Mutations in a minibinder against an HTH asnC-type domain-containing protein from Nanoarchaeota

Target sequence: MVRKPEIDNIDERILNLLRDNSRSSYTEIGKMLNLSEGAIRKRVRKMIEEGVIKKFTVVIDYKKVGKVESLTGINVSPEGLLKVIEEIKKIDKIDKIYITSGDHTLIVDIVANSFEELDEIHKKIESIDGVINVYPAPILEIIR

Starting binder sequence: MSDRERRLRQAEQLAEQLFDAAEASDDEDAVVIVERDDGSEVEVPVSDEEDLETGFAVVERLLLELGIDAEAFLRRRARERQ

Co-folded model of the target and the binder:
Amino acid sequence: MVRKPEIDNIDERILNLLRDNSRSSYTEIGKMLNLSEGAIRKRVRKMIEEGVIKKFTVVIDYKKVGKVESLTGINVSPEGLLKVIEEIKKIDKIDKIYITSGDHTLIVDIVANSFEELDEIHKKIESIDGVINVYPAPILEIIR
Amino acid sequence: MSDRERRLRQAEQLAEQLFDAAEASDDEDAVVIVERDDGSEVEVPVSDEEDLETGFAVVERLLLELGIDAEAFLRRRARERQ
């Protein structure tokens, strides 16, 4: 069984501050929480090491830079799921992979240079043994 | 064997192999064997903690489809291995 990381109240406040503005310095966060910069740095390092913080990134409106982004649903057979995930990891244009409990088995974030390339990626995913259906969902607008 | 029984067996076999991989030393390469519907077998490498987390998330998803409490299931299996 995978061990659950321990997160205290201070860690939660750090996460909330970083979620609101990930460019906040550890000194600024320390001032807000009445802790030293070193104390904040140590806690952030631990959360990265334990996988609580998966990565630091930016949210990009890809349409404004001439690209297409899709939050594509994928339905996968139960016995094929582990192998399908391994194969999907090999696709360079897939930025994020989520295992979900909803209408789809997986939701993946695909960033393509065009709708034609997006369609090619969707067809590649559909061809993976174990994939039942692919449900494209190009992002029309990021509201928040 | 019913479809439900087959799927439960698949989840159990995957969980057992993942527990074995988690107990393996860092110097050992681990693989998980997944049986396809046609009876053939596929090897999936489990080389680090991320792979283990992914594998257990897959078990969770399989058990969810069967209406089984994954946390209770995995906790019981882990206890039985001690």

All structures and outcomes described here are model predictions, and none has been checked by experiment.

1. The first variant carries R6H and P45G. Binder Arg6, in helix 1, has no stable contact with the target, while Pro45, in strand 2, rests against target Glu86. Predicted affinity is essentially unchanged, and the starting sequence remains the working design. His6 is no more engaged than the arginine, and Gly45 only grazes Glu86, suggesting that the proline ring contributes little there.

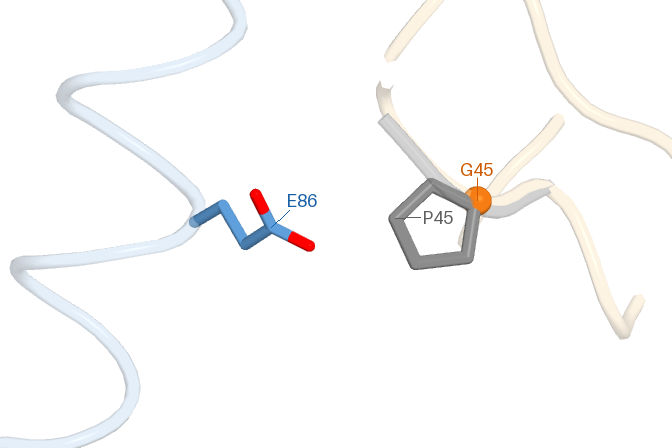
P45G beside target Glu86, with the old side chain in gray, the new one in orange and target residues in blue. Here and below, any dashes link polar atoms that lie close in one sampled model; some don't hold up in repeat predictions, and the text doesn't count them.

2. D37E lengthens a binder loop residue that lies against the like-charged target Glu79, and E71K reverses a charge in helix 3 that has no steady partner. The calculation is indifferent to the pair, which is not kept. Glu37 presents the same negative charge to Glu79, so any repulsion presumably persists, and Lys71 finds no partner. Binder Arg7 loses its salt bridge to Glu79 without evident cost.

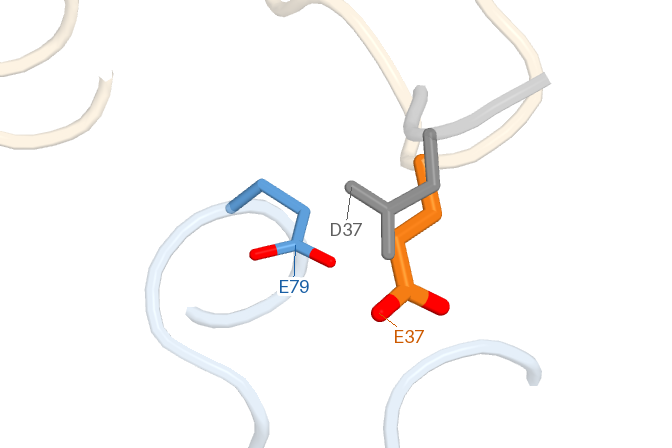
D37E and target Glu79.

3. D51S and V58A both fall in binder helix 2, where Asp51 forms a salt bridge with target Lys89 and Val58 sits against target Leu81 and Leu82. The variant is predicted to impair binding and is discarded. The model cannot place it reliably on the target. Loss of the ion pair, a cavity beside the leucines, or both could be responsible.

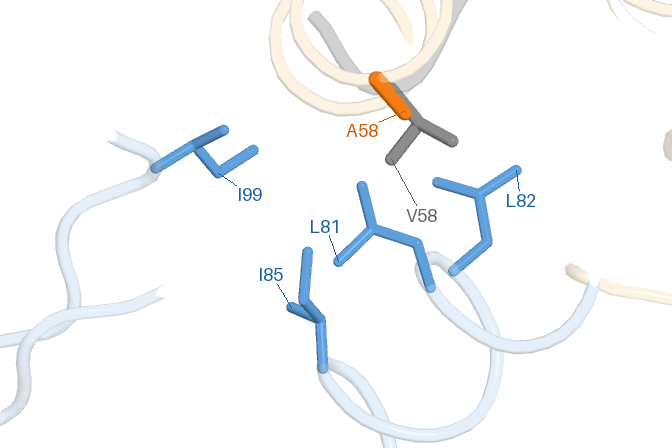
V58A with target Leu81, Leu82, Ile85 and Ile99.

4. A22E, in helix 1, and S47R, in the loop before helix 2, replace small binder residues that make no lasting target contact. Predicted affinity is higher, and this variant becomes the working design. Glu22 lies against target Met1 and pairs with target Arg3, as binder Glu49 now also does. Arg47 forms a salt bridge with target Glu86, although it comes close to target Lys89, and binder Asp51 now sits near Glu86. The added charge pairing probably outweighs these like-charge approaches, but the gain cannot be divided between the mutations.

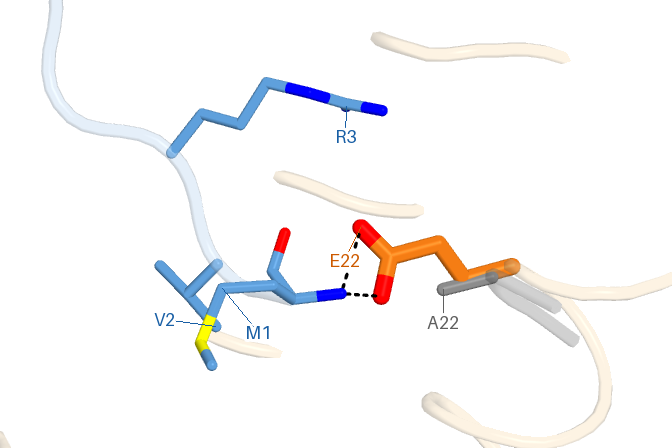
A22E with target Met1, Val2 and Arg3.

5. The next variant combines R61M with A78R. Binder Arg61, in helix 2, lies across target Leu81, Ile99 and Thr105 and hydrogen-bonds to the backbone of Thr100; binder Ala78, in helix 3, just reaches target Met1. The calculation disfavors the variant, and it is dropped. Met61 keeps Leu81 and Ile99 but loses Thr105 and the hydrogen bond, while Arg78 only brushes target Val2 and Arg3. Methionine can mimic the aliphatic stem of arginine but not its hydrogen-bonding tip, a plausible cause, though Arg78 may share the blame.

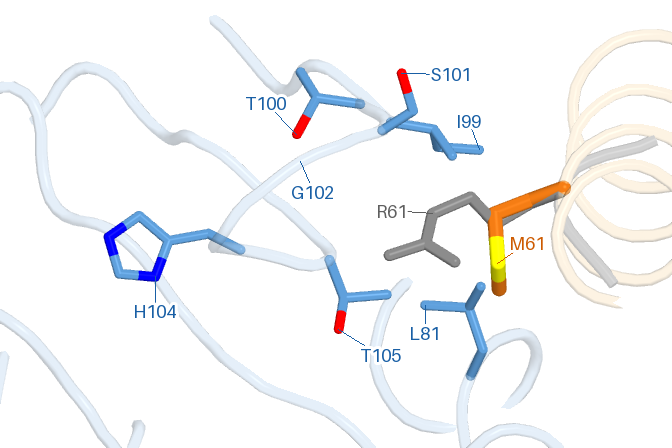
R61M with target Leu81, Ile99, Thr100 and Thr105 among the surrounding residues.

6. Q10V alters helix 1, where binder Gln10 lightly touches target Pro78 and Glu79, and V34N alters strand 1, where Val34 skims target Glu79 and Leu82. Predicted affinity is far lower, and neither mutation is retained. No dependable binding mode emerges, and such faint original contacts do not explain the loss. Valine is a poor helix former and asparagine a poor strand former, so the binder's own fold may suffer.

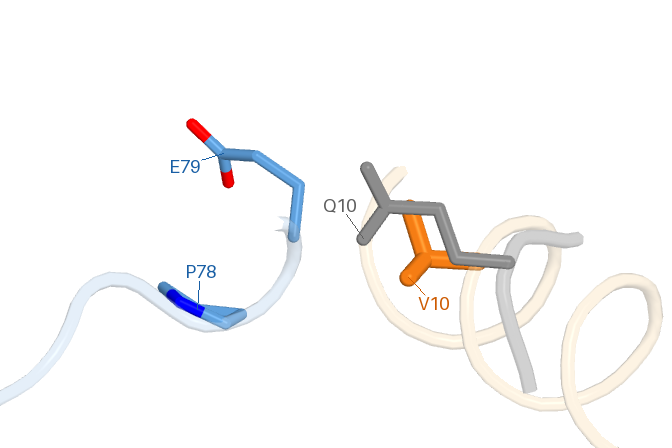
Q10V laid onto the working design's pose, with target Pro78 and Glu79.

7. D51E extends the binder aspartate that pairs with target Lys89 and neighbors target Glu86, while A78I enlarges the alanine at the fringe of target Met1. Together they are predicted to impair binding and are set aside. Glu51 has the same partners as Asp51, and Ile78 merely grazes target Val2. Binder Glu50 loses its salt bridge to Lys89, so the longer side chain may disturb the local arrangement of charges, but the contacts offer no firm explanation.

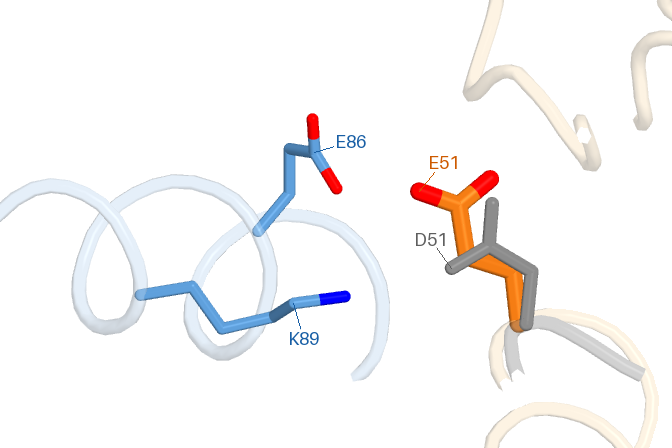
D51E with target Glu86 and Lys89.

8. Binder Arg36, in strand 1, forms a salt bridge with target Asp129, and Leu64, in helix 2, leans on target Ser101. Introducing R36K and L64R has no clear effect on predicted affinity, so the working design stands. Lys36 preserves the bridge, Arg64 keeps only a glancing contact with Ser101, and binder Glu22 parts from target Arg3. Either basic residue appears to serve Asp129, and the leucine seems dispensable.

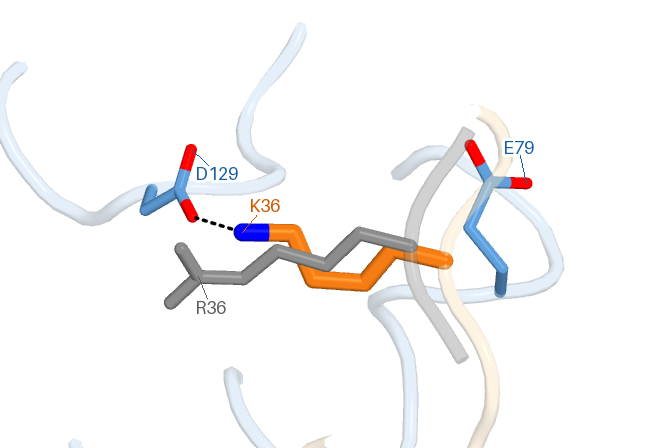
R36K with target Glu79 and Asp129.

9. Q10A shortens the binder glutamine bordering target Pro78 and Glu79, and R61D replaces the arginine that spans target Leu81, Ile99 and Thr105 and bonds to the Thr100 backbone. This variant is disfavored by the calculation and is not adopted. Ala10 has no steady contact, and Asp61 retains only Ile99. Binder Leu64 leaves target Ser101 and the bridges to target Arg3 disappear, although binder Phe56 gains target Met1. As with methionine, position 61 loses its backbone hydrogen bond, and aspartate also lacks reach; this is a likely contributor, though Q10A is not excluded.

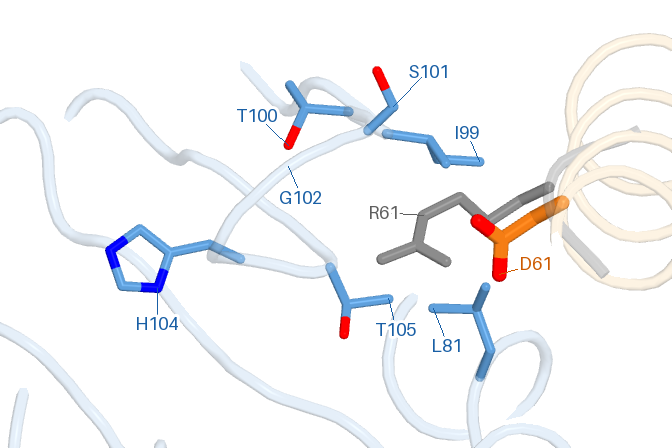
R61D with target Leu81, Ile99, Thr100 and Thr105 among the surrounding residues.

10. E22D shortens the binder glutamate that meets target Met1 and Arg3, and E43K reverses a strand 2 charge in marginal contact with target Lys83. The calculation finds little difference, and the variant is not carried forward. Neither new residue holds a contact, and binder Glu49 also lets go of Arg3. The Arg3 bridges therefore seem to matter little, which hints that Arg47 supplied more of the gain in variant 4.

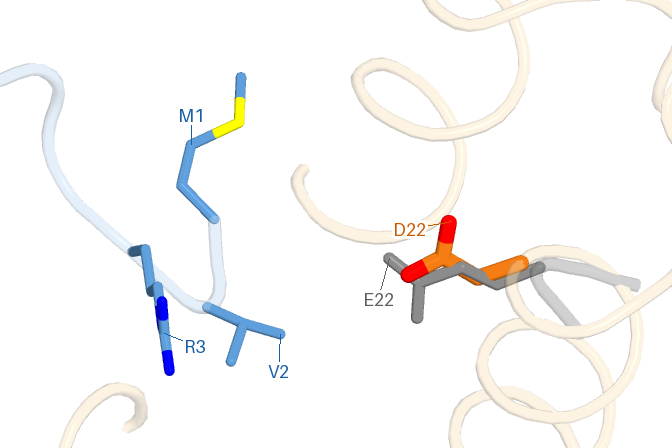
E22D with target Met1, Val2 and Arg3.

11. E22D, at the binder's contact with target Met1 and Arg3, is now paired with V58I, which adds a carbon to the valine facing target Leu81 and Leu82. Predicted affinity is lower, and the pair is rejected. The variant's placement is too uncertain for contacts to be read. Because E22D was tolerated in variant 10, V58I is the likelier cause. Together with the alanine variant, this suggests a site closely fitted to valine.

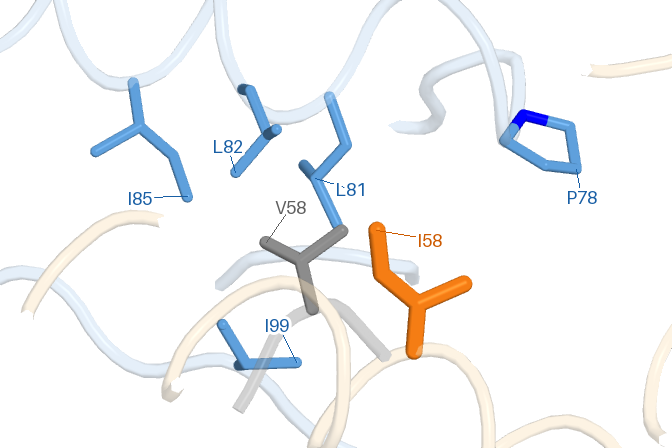
V58I with target Pro78, Leu81, Leu82, Ile85 and Ile99.

12. E35R reverses the charge of a binder strand 1 residue that scarcely reaches target Glu79, and R79A truncates a helix 3 arginine with no regular target contact. The result is neutral in the calculation, leaving the working design as it is. Arg35 remains peripheral, Ala79 makes no contact, and binder Glu49 loses its bridge to target Arg3. A complementary charge apparently achieves little unless it is placed where it can pair.

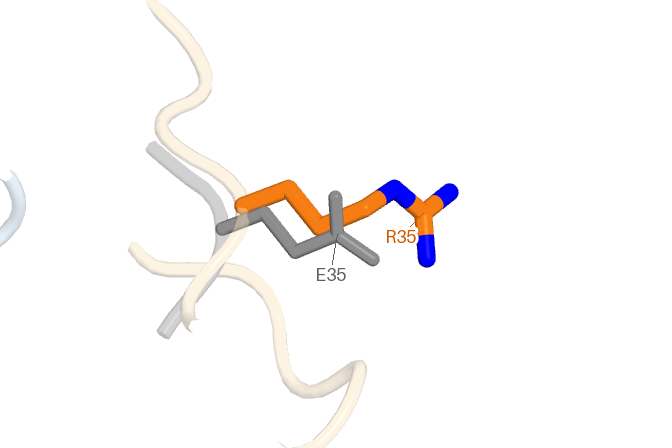
E35R, with no target residue close enough to be drawn.

13. D37A removes the binder carboxylate next to target Glu79, and E50D shortens a helix 2 glutamate that pairs with target Lys89. Predicted binding stays about level, and neither mutation is kept. Ala37 hardly meets Glu79, Asp50 no longer engages Lys89, and binder Glu22 loses its bridge to target Arg3. Relief of repulsion may offset the lost ion pairs, or all these effects may be small.

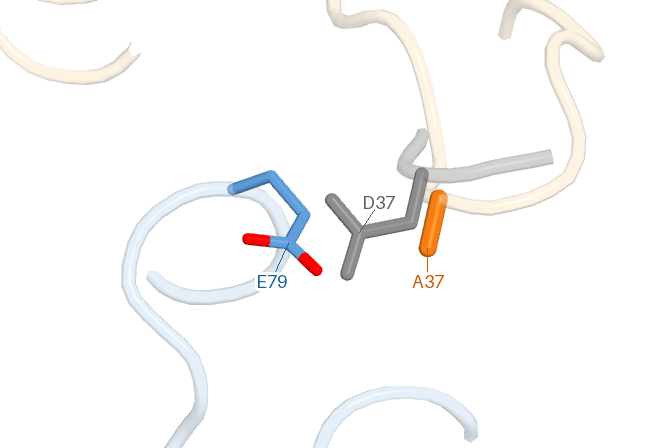
D37A and target Glu79.

14. Q10L replaces the binder glutamine at the edge of target Pro78 and Glu79, and D37R reverses the loop charge lying against Glu79. The variant is predicted to improve binding greatly and becomes the working design. Leu10 settles against Pro78 and Glu79, and Arg37 contacts Glu79 without the former repulsion. Binder Val32, Val34 and Phe19 gain contacts with target Leu82, Glu79 and Met1, respectively, while the Arg3 bridges lapse. Leucine suits a helix and offers more nonpolar reach than valine or alanine, and arginine complements Glu79 as glutamate and alanine cannot. Either or both could account for the closer fit.

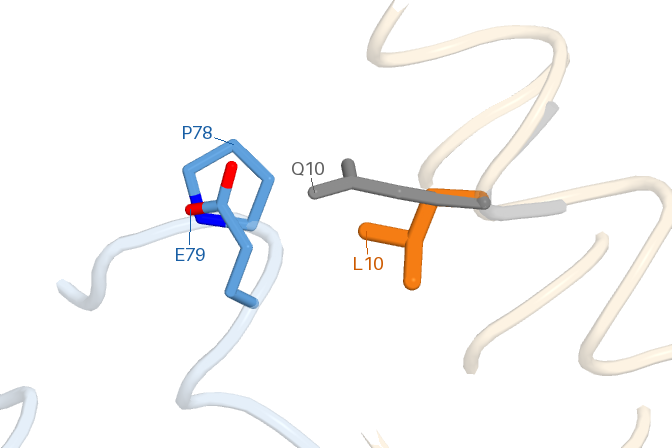
Q10L with target Pro78 and Glu79.

15. R47H exchanges the binder arginine that pairs with target Glu86 and lies near Lys89, and T54K replaces the helix 2 threonine resting on target Ile85. The calculation strongly disfavors the variant, which is discarded. His47 makes no stable contact, and binder Lys54 gives up Ile85 and brings its positive charge close to target Lys89. Binder Glu50 and Asp51 both lose their bridges to Lys89, and Val32 leaves target Leu82. The mutations probably disrupt packing and charge pairing together, though their shares are unknown.

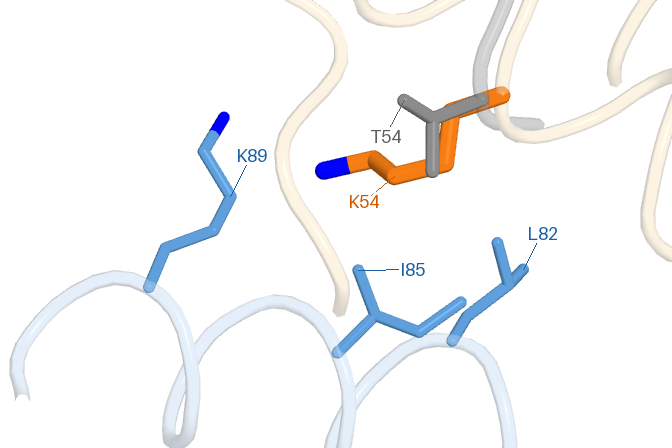
T54K with target Leu82, Ile85 and Lys89.

16. R7T and L14I both lie in binder helix 1, where Arg7 rests on target Pro78 and Leu14 faintly touches target Leu82. The calculation favors this variant, and it becomes the working design. Thr7 only skims Pro78, Ile14 has no steady contact, and binder Arg61 loses some packing against target Thr100. The contacts do not explain the gain; a subtle change in how helix 1 sits is one possibility.

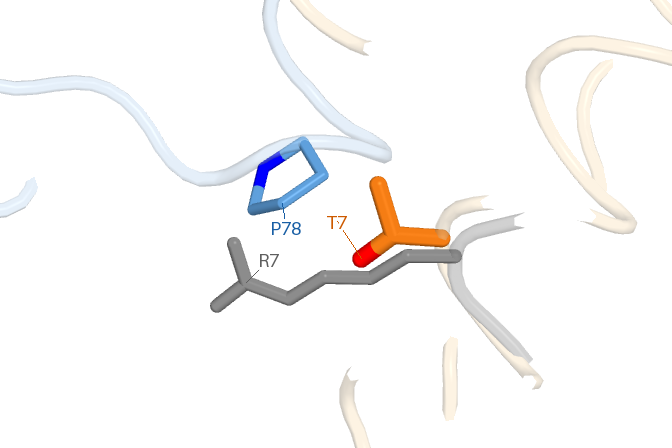
R7T and target Pro78.

17. A21I enlarges a binder helix 1 residue with no persistent target contact, and E53R reverses a helix 2 charge that now only brushes target Glu50 and Lys54. Predicted affinity is much the same, and the variant is not adopted. Ile21 stays unengaged, Arg53 grazes target Glu49, Glu50 and Gly51 without forming a salt bridge, and binder Phe56 loses target Met1. Both positions seem too peripheral to matter much.

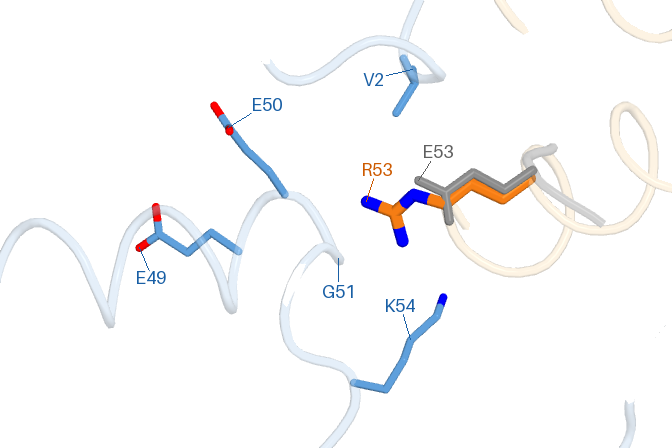
E53R with target Val2, Glu49, Glu50, Gly51 and Lys54.

The best design overall is variant 16, which carries R7T, Q10L, L14I, A22E, D37R and S47R. Its interface is modelled with confidence, and its predicted affinity is far higher than that of the starting binder.

Final binder sequence: MSDRERTLRLAEQIAEQLFDAEEASDDEDAVVIVERRDGSEVEVPVRDEEDLETGFAVVERLLLELGIDAEAFLRRRARERQ

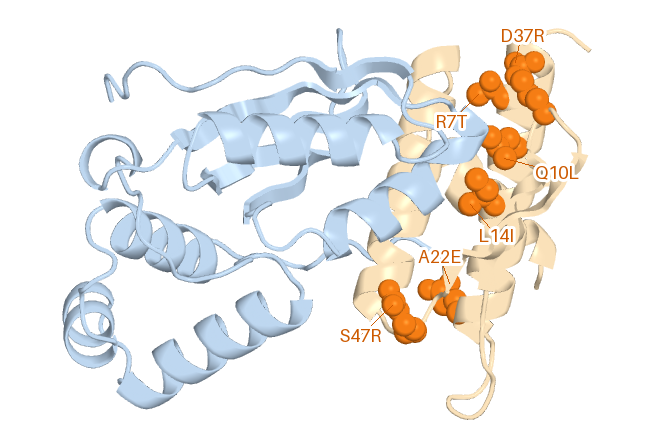
The final complex, with the target in pale blue, the binder in pale orange and side chains that differ from the start as orange spheres.

The predictions favor a closely fitted, largely nonpolar surface against target Pro78, Leu81, Leu82 and Ile85. Binder Leu10 and Leu62 cover Pro78, Val58 meets both leucines, Val32 and Val44 add to the cover of Leu82, and Thr54 rests on Ile85. Arginine suits position 61, laying its stem along target Leu81, Ile99 and Thr105 while hydrogen-bonding to the backbone of Thr100 and, in the final model, His104.

Around this center, the predictions favor complementary charges within pairing distance: binder Arg37 for target Glu79, Arg47 for Glu86, Asp51 for Lys89, and arginine or lysine at position 36 for Asp129. Binder Phe19, Glu22, Phe56 and Ala78 gather around target Met1, and Glu71 pairs with target Lys4, but the tolerated changes at positions 22 and 71 suggest that the ion pairs on this side are secondary.

Since every mutation came with a partner, the cautions are inferences. The calculation argues against resizing binder Val58, replacing Arg61 or Asp51, or enlarging Ala78. It argues most strongly against combining valine at position 10 with asparagine at position 34, and against giving up Arg47 while placing a lysine at position 54, beside target Lys89.